# Notebook: a 74-residue minibinder against a redoxin domain

The target was a redoxin domain-containing protein, possibly one domain of a longer chain. Redoxin domains share the thioredoxin-like fold, common among proteins that handle thiol redox chemistry.

Target sequence: MRLHVGQPVPSFQARSDQGEALGPATLRGHWAVLHFYGKPEEASGPLQDFEAAQPEFERLGARVIGIGAGTEAEQARWRERLGLTFALIPDGDGAVARAFGLGGLGARLMPRARRQQTFLITPEGQVSHHWGRVEARGHAGAVLETLRLKVGEARA

The starting minibinder addressed a target helix through Glu51, Ala52, Gln54, Pro55 and Glu58, and also met Leu82, Gly83 and Thr85. From binder helix 1 came Ala23, Tyr24, Tyr27, Arg28, Arg30 and Trp31; from helix 2, Phe52 and Leu53; and from the loop after it, Phe54.

Starting binder sequence: MSEEYEEVLAEYSREVGVPMALAYYRYRYRWYRRRGKSREEAARRAREAVEFLFPEMAAEVERRLAEREARRRR

Here is the predicted structure of the unmutated complex.
């Protein structure tokens, strides 16, 4: 199923590497940036850029959540190596990615930039924006710019 | 490219990046405090986090934090 802007966030249930239950209900009330990546070593640039931008995401009422293909142990290890503070979902079986319309046979053949994807979710639980391509640098800034515009629109 | 040009670029990068690094220090300090660290431990760990993520800004961040503390004592 392809996820379109304006649609409700898909039903999913997950637990972060630190024990937090996550799903559509826990995302309500805040903007959410859901960043899907494969192996953490391929995503260290974007993950660290999201970390560097955490003060601004917090100021705008947005929460960053990383969803990666690694095991719980792998995610915890990379959290420590990269100094990450935001929630990380170990999605080793791909269930969360599939709920968002990601994965399938072609996903493993995609260029590196397309193996990572980001969704911006409104406090009401709707998909506001989708990035189907994530560059190694500058992506968190692009997400922030879009978030600032969306927050400004919602408050007007 | 001359050493003078590289110096100008370095000064510009520090001026643009230091406010971000200071904001990250405050963010990380609060993050540790919410997780039960003492004021002293949270400050130490937040400085380490700034050094790791913003290594080129760390010295200036330390300088500005020291100036703030000195003003509070006056």
């Amino acid at each position: 199923m392809r996820l379109h802007v304006g649609q409700p966030v898909p039903s999913f249930q997950a637990r972060s590497d630190q024990g937090e239950a996550l799903g559509p209900a826990t995302l309500r009330g805040h903007w959410a940036v859901l960043h899907f990546y494969g192996k953490p070593e391929e995503a260290s640039g974007p993950l660290q850029d999201f970390e560097a931008a955490q003060p601004e995401f917090e100021r705008l009422g947005a929460r960053v959540i990383g969803i990666g293909a690694g095991t719980e142990a792998e995610q915890a290890r990379w959290r420590e190596r990269l100094g990450l503070t935001f929630a990380l979902i170990p999605d080793g079986d791909g269930a969360v990615a599939r709920a968002f319309g990601l994965g399938g046979l072609g996903a493993r053949l995609m260029p590196r930039a397309r193996r990572q994807q980001t969704f911006l979710i409104t406090p009401e639980g709707q998909v506001s924006h989708h990035w189907g391509r994530v560059e190694a640098r500058g992506h968190a800034g692009a997400v922030l710019e879009t978030l600032r515009l969306k927050v400004g629109e919602a408050r007007a | 490219m001359s050493e003078e040009y590289e110096e100008v670029l370095a000064e510009y990068s520090r001026e643009v990046g230091v406010p971000m690094a200071l904001a990250y220090y405050r963010y990380r300090y609060r993050w540790y405090r919410r997780r039960g660290k003492s004021r002293e431990e949270a400050a130490r760990r937040a400085r380490e986090a700034v050094e790791f993520l913003f290594p080129e800004m760390a010295a200036e961040v330390e300088r500005r934090l020291a100036e703030r503390e000195a003003r509070r004592r006056r």

Structures and outcomes alike were computed from predicted interfaces, not measured. Each variant was compared with the best design so far.

## 1. Tyr27→Phe, Leu53→Ala, Phe54→Met

The Tyr27→Phe, Leu53→Ala, Phe54→Met variant was predicted to bind the target less tightly than the best design so far, which stayed unchanged. In helix 1, Phe27 still lay against target Gln54, Pro55, Glu58 and Thr85 but lost Tyr27's hydrogen bonds to Gln54 and Thr85. Ala53 no longer reached Glu51 and Ala52, and Met54 lost Ala52. Binder Met20 gained contact with Pro55. Less polar and nonpolar contact probably explains the drop, but the three substitutions can't be separated.

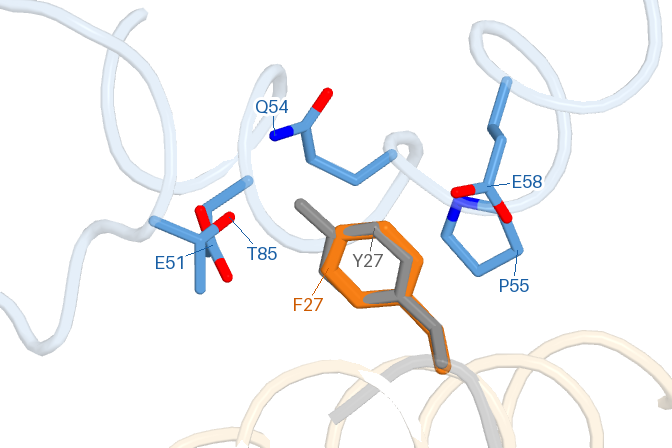
Close-up of Tyr27→Phe, old side chain gray and new one orange, with target Glu51, Gln54, Pro55, Glu58 and Thr85 in blue. Only one of the repeated predictions is pictured each time, with dashes for its possible hydrogen bonds; the text goes by what most predictions agree on, which may be fewer bonds.

## 2. Ser2→Pro, Val8→Phe

For the Ser2→Pro, Val8→Phe variant, the modeled interface with the target bound better, and both substitutions were carried forward. Both positions sit in the binder's N-terminal loop, and neither made a lasting target contact before or after. The one recorded gain was elsewhere: binder Arg34 formed a salt bridge with target Glu58. Those opposite charges may have helped, but the contacts don't show how either substitution brought this about.

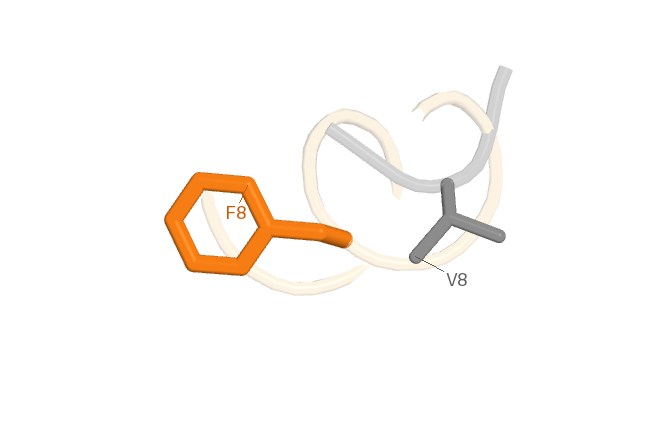
Close-up of Val8→Phe, with the old binder laid onto the new pose and no target residue close enough to be drawn.

## 3. Glu7→Gly, Ala10→Ser, Glu11→Met

Checked Glu7→Gly, Ala10→Ser, Glu11→Met in silico; it looked like a binder upgrade, and all three were carried forward. None of these loop positions had held the target firmly before. Now Met11 lay against Arg137, Gly7 just grazed Asp49 and Gly138, and Ser10 stayed out of contact. The pose also shifted: binder Tyr5 met Gly45 and Pro46 and hydrogen-bonded to Asp49. Tyr5's mix of ring and hydroxyl suits such a mixed surface, so its new contacts may account for much of the gain, though no single substitution can be credited.

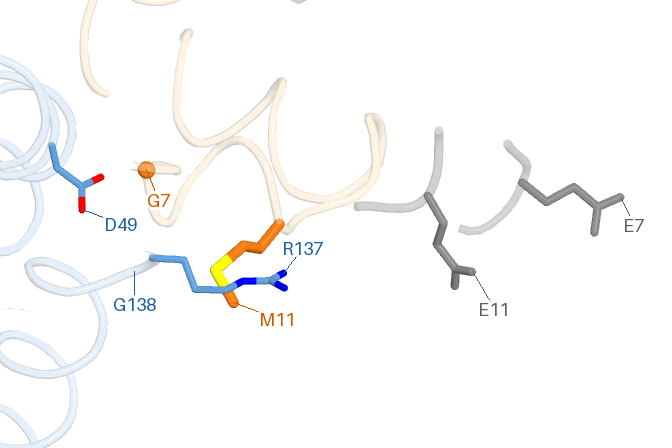
Close-up of Glu11→Met and Glu7→Gly, with the old binder laid onto the new pose and target Asp49, Arg137 and Gly138 drawn.

## 4. Ala21→Gly, Ala23→Asp, Ser38→Gly

Quick pass on Ala21→Gly, Ala23→Asp, Ser38→Gly: it seemed binding-neutral by prediction, and the best design so far was kept. In helix 1, Asp23 held Ala23's contact with target Pro55 and added a salt bridge with Arg59. Positions 21 and 38 were away from the target throughout. Pairing charges costs them some of their water, which may have cancelled the new bridge's benefit.

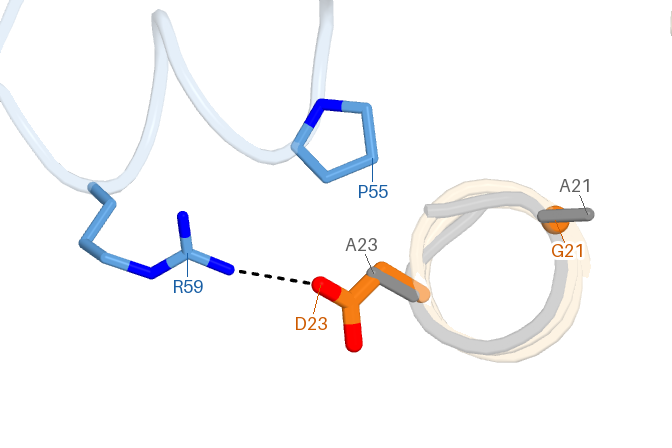
Close-up of Ala23→Asp and Ala21→Gly, with target Pro55 and Arg59 drawn.

## 5. Glu3→Arg, Ala23→Asp

When Glu3→Arg, Ala23→Asp was modeled, the complex with the target was essentially unaffected, so neither substitution was kept. In the best design so far, loop residue Glu3 formed a salt bridge with target Arg112; Arg3 made no firm contact. Asp23 again touched Pro55 and paired with Arg59, but it also sat near Glu56, a like charge. That repulsion may have offset part of the pairing.

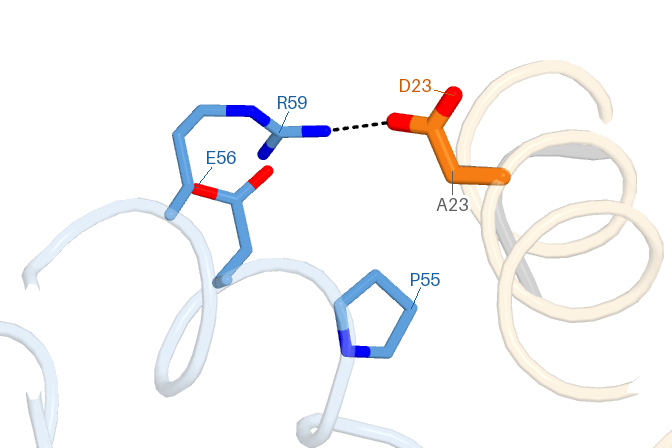
Close-up of Ala23→Asp, with target Pro55, Glu56 and Arg59 drawn.

## 6. Glu3→Arg, Leu65→Val

In silico, the Glu3→Arg, Leu65→Val variant's affinity was about on par with the best design so far, which stood. The Glu3–Arg112 salt bridge was lost again, as expected when a positive side chain replaces a negative one. Position 65, in helix 3, was clear of the target with either residue. The bridge at position 3 probably contributes little.

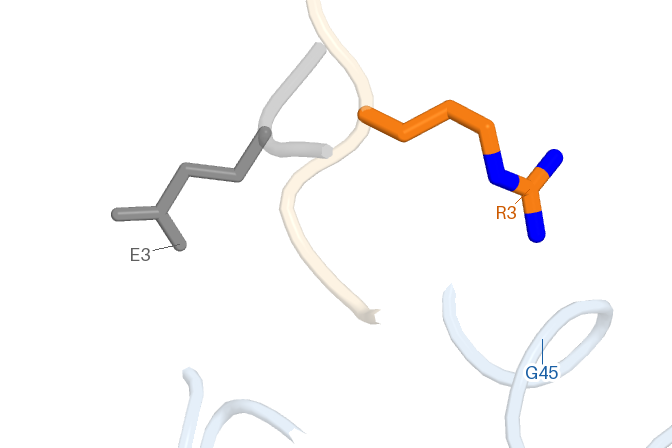
Close-up of Glu3→Arg, with the old binder laid onto the new pose and target Gly45 drawn.

## 7. Glu3→Arg, Met11→Tyr

The Glu3→Arg, Met11→Tyr variant was predicted to bind the target about as well as the best design so far, which was retained. Arg3 gave up the bridge to Arg112, while Tyr11 kept Met11's contact with target Arg137. Both a flexible nonpolar chain and an aromatic ring can lie against an arginine side chain, which may be why the swap mattered little.

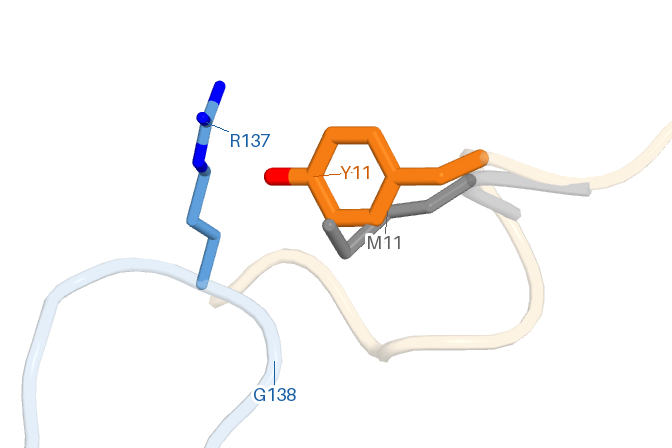
Close-up of Met11→Tyr, with target Arg137 and Gly138 drawn.

## 8. Tyr5→Ser, Arg30→Tyr, Phe54→Trp

For the Tyr5→Ser, Arg30→Tyr, Phe54→Trp variant, the modeled interface with the target bound worse, and nothing was carried forward. Tyr5 had touched Gly45, Pro46, Asp49, Val134, Ala136, Arg137 and His139, with hydrogen bonds to Asp49 and the backbone of His139; Ser5 kept none of this. Binder Glu6 lost its backbone hydrogen bonds to Ala136 and Gly138, and Tyr30 lost Arg30's salt bridge with Glu58. Leu53 also left Glu51. Trp54 held on to Ala52, which Tyr24 now touched too. Serine is probably too small to replace tyrosine here, but the other changes clouded the picture.

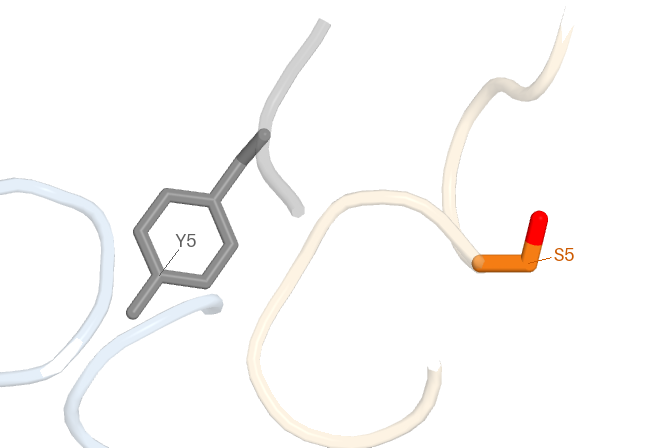
Close-up of Tyr5→Ser, with the old binder laid onto the new pose and no target residue close enough to be drawn.

## 9. Met1→Phe, Glu3→Arg, Leu53→Gln

Checked Met1→Phe, Glu3→Arg, Leu53→Gln in silico; it looked like a large binder downgrade, and the best design so far stayed. In helix 2, Leu53 had rested against target Gln48, Glu51 and Ala52. Gln53 exchanged those contacts for a hydrogen bond to the backbone of Leu82. Phe1 gained Arg81, and Arg3 lost Arg112. The pose shifted, costing Tyr5 its contacts with Gly45 and Pro46 and its hydrogen bond to Asp49. Polar glutamine probably fits this nonpolar contact poorly, though Met1→Phe was not tested apart from it.

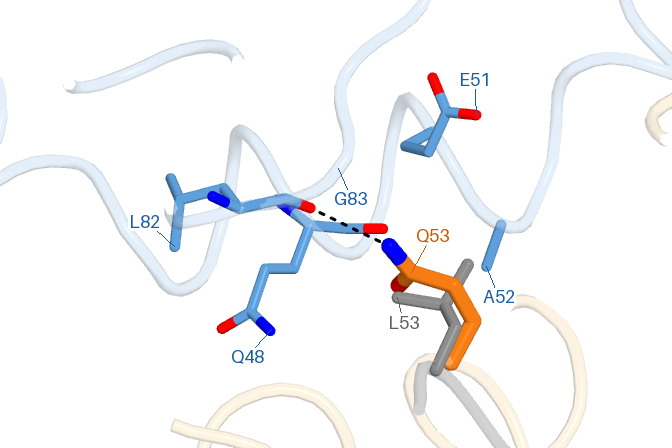
Close-up of Leu53→Gln, with target Gln48, Glu51, Ala52, Leu82 and Gly83 drawn.

## 10. Tyr5→His, Tyr27→Phe

Quick pass on Tyr5→His, Tyr27→Phe: it seemed to hurt predicted binding badly, and neither substitution was kept. The model no longer placed the binder reliably, so new contacts could not be read. At stake were Tyr5's broad contacts and hydrogen bonds, and Tyr27's hydrogen bonds to target Gln54 and Thr85. Phenylalanine cannot make those side-chain hydrogen bonds, a likely part of the loss; how much each position contributed is unknown.

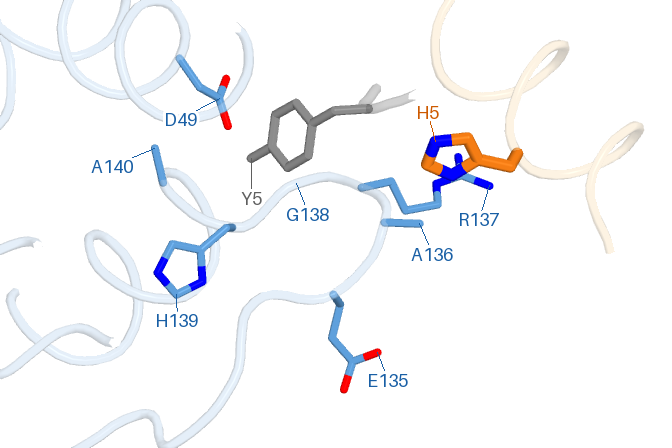
Close-up of Tyr5→His, with the variant laid onto the earlier design's pose and target Asp49, Glu135, Ala136, Arg137, Gly138, His139 and Ala140 drawn.

## 11. Tyr24→Arg, Phe54→Trp

When Tyr24→Arg, Phe54→Trp was modeled, the complex with the target was strongly destabilized, and the best design so far remained. Again the binding pose was unreliable. Tyr24, in helix 1, had hydrogen-bonded to Glu51 and lain against Glu51 and Pro55; Phe54 had touched Ala52. Arginine could pair with Glu51 by charge but has no aromatic ring for Pro55, which may matter more. The pair of substitutions leaves that unproven.

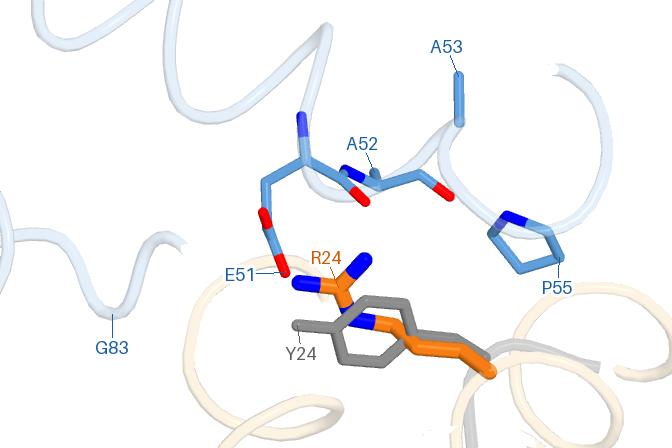
Close-up of Tyr24→Arg, with the variant laid onto the earlier design's pose and target Glu51, Ala52, Ala53, Pro55 and Gly83 drawn.

## 12. Glu3→Asp, Phe52→Tyr

In silico, the Glu3→Asp, Phe52→Tyr variant's affinity was roughly on par with the best design so far, which was not replaced. Asp3, one carbon shorter, lost the salt bridge with Arg112. In helix 2, Tyr52 kept Phe52's contact with target Leu82 and added hydrogen bonds to Gln48 and the backbone of Arg81. The ring common to both residues probably preserved what mattered.

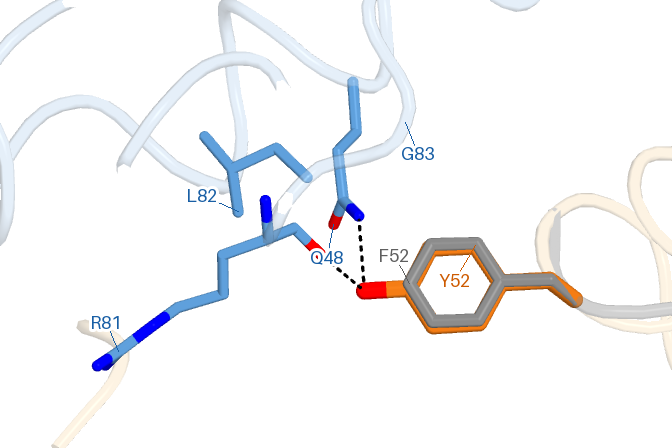
Close-up of Phe52→Tyr, with target Gln48, Arg81, Leu82 and Gly83 drawn.

## 13. Glu3→Arg, Ala23→Asp, Ala66→Arg

The Glu3→Arg, Ala23→Asp, Ala66→Arg variant was predicted to bind the target about as well as the best design so far, and no substitution was adopted. Arg3 again left Arg112 unpaired, Asp23 stayed against Pro55, and Arg66, in helix 3, never reached the target. Nearby, Tyr24 gained Ala52 while Tyr27 lost its hydrogen bond to Gln54. These small changes may have balanced out.

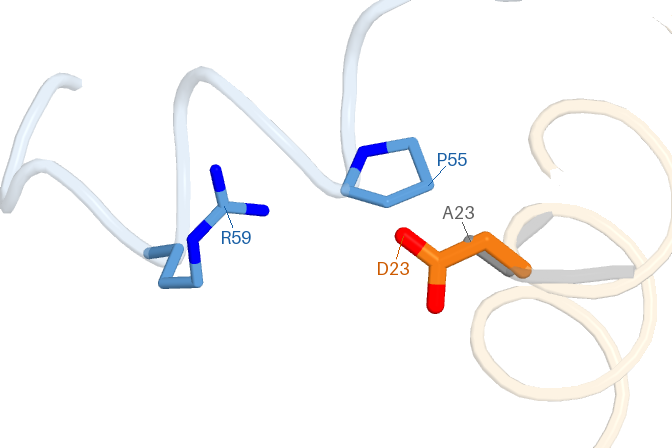
Close-up of Ala23→Asp, with target Pro55 and Arg59 drawn.

## 14. Glu3→Lys, Glu6→Thr

For the Glu3→Lys, Glu6→Thr variant, the modeled interface with the target bound no differently to any clear degree, so the design stayed as it was. Lys3 lost the bridge to Arg112. Thr6 kept Glu6's backbone hydrogen bonds with target Ala136 and Gly138 and its contact with Arg137. Because those bonds run through the backbone, the side chain's charge was probably dispensable.

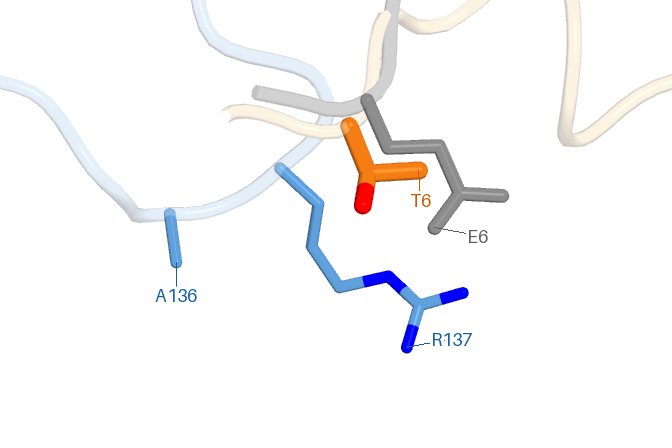
Close-up of Glu6→Thr, with target Ala136 and Arg137 drawn.

## 15. Glu6→Met, Arg28→Ile

Checked Glu6→Met, Arg28→Ile in silico; it looked like a severe binder downgrade, and neither was carried forward. Met6 still touched Arg137, but the backbone hydrogen bonds to Ala136 and Gly138 were gone, and Tyr5 lost Ala136 and Arg137. In helix 1, Arg28 had bridged to Glu51, hydrogen-bonded to the backbone of Gly83 and touched Thr85; Ile28 only brushed Glu51 and Thr85. An uncharged isoleucine cannot answer Glu51, a likely but not isolated cause.

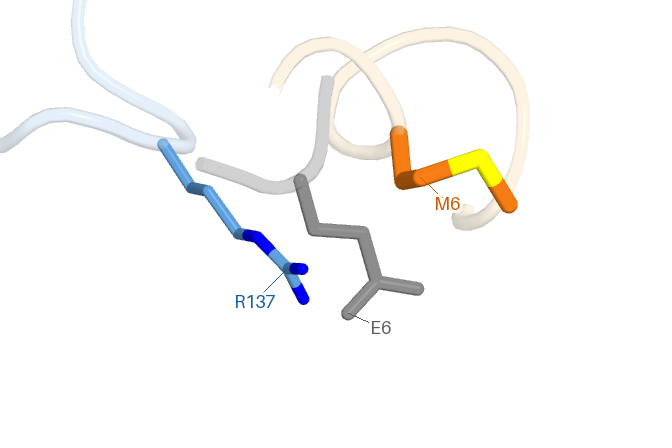
Close-up of Glu6→Met, with the old binder laid onto the new pose and target Arg137 drawn.

## 16. Leu9→Lys, Phe52→Tyr

Quick pass on Leu9→Lys, Phe52→Tyr: it seemed close to binding-neutral in the model, and the best design so far held. Loop residue Leu9 had only grazed target Asp49; Lys9 grazed Asp49 and Ala52. Tyr52 again kept Leu82 and hydrogen-bonded to Gln48 and the backbone of Arg81. Those added polar contacts may be offset by the water given up to make them.

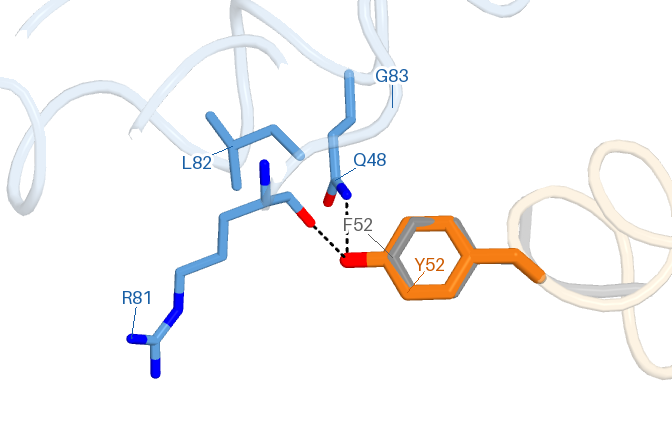
Close-up of Phe52→Tyr, with target Gln48, Arg81, Leu82 and Gly83 drawn.

## 17. Glu3→Asp, Phe52→Glu

When Glu3→Asp, Phe52→Glu was modeled, the complex with the target was heavily destabilized, and neither substitution was kept. Asp3 lost Arg112, as it had alongside Phe52→Tyr without a clear penalty, so Phe52→Glu is the likelier cause. Glu52 lost Leu82, and Tyr5 lost Gly45, Pro46 and its hydrogen bond to Asp49. A charged side chain is probably a poor partner for nonpolar Leu82.

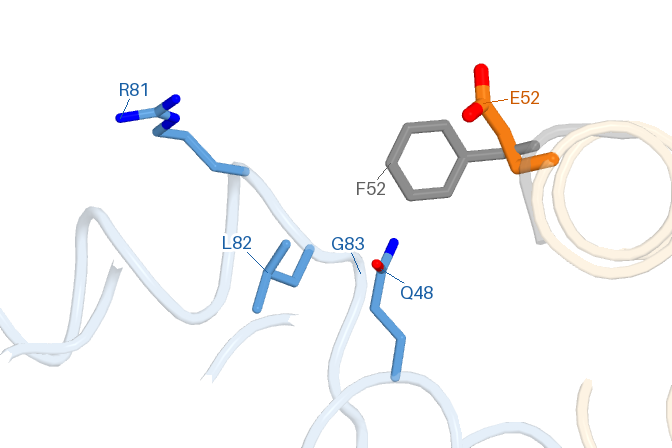
Close-up of Phe52→Glu, with target Gln48, Arg81, Leu82 and Gly83 drawn.

## Final design and what this target wants

The best design overall was the one reached with Glu7→Gly, Ala10→Ser and Glu11→Met, which also carried Ser2→Pro and Val8→Phe. It was predicted to bind better than the starting design.

Final binder sequence: MPEEYEGFLSMYSREVGVPMALAYYRYRYRWYRRRGKSREEAARRAREAVEFLFPEMAAEVERRLAEREARRRR

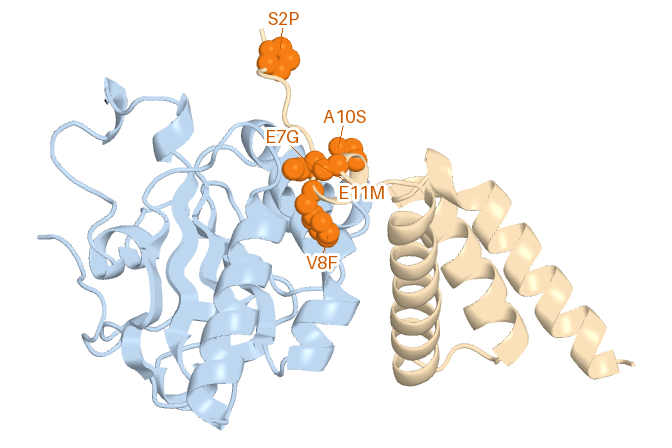
The whole final complex, target pale blue and binder pale orange, with the side chains that differ from the start as orange spheres.

The predictions favor a binder that grips the target helix from Gly45 to Glu58 while its N-terminal loop reaches the stretch from Val134 to Gly141. In that loop, they favor tyrosine at position 5, whose ring and hydroxyl both found partners; variants with serine or histidine there fared worse, though always alongside other changes. In the final model, Phe8 lay against Asp49, Ala52, Ala53, Ala140 and Gly141. Position 11 accepted methionine or tyrosine against Arg137. Position 6 tolerated threonine, which kept the backbone hydrogen bonds.

On helix 1, the predictions favor keeping Tyr24 and Tyr27 as aromatic residues that also hydrogen-bond, and Arg28 as a positive partner for Glu51. Each was replaced only in combination, so these lessons are provisional.

On helix 2, position 52 has the clearest lesson: an aromatic ring against Leu82, either phenylalanine or tyrosine, and no negative charge. Leucine at 53 looks preferable to alanine or glutamine, again with other substitutions present. Changes at position 3 repeatedly lost the salt bridge with Arg112 without a clear penalty, and aspartate at 23 brought no clear gain. Here the predictions favor protecting the aromatic and nonpolar contacts, and Arg28's charge pairing, before adding new salt bridges at the edges.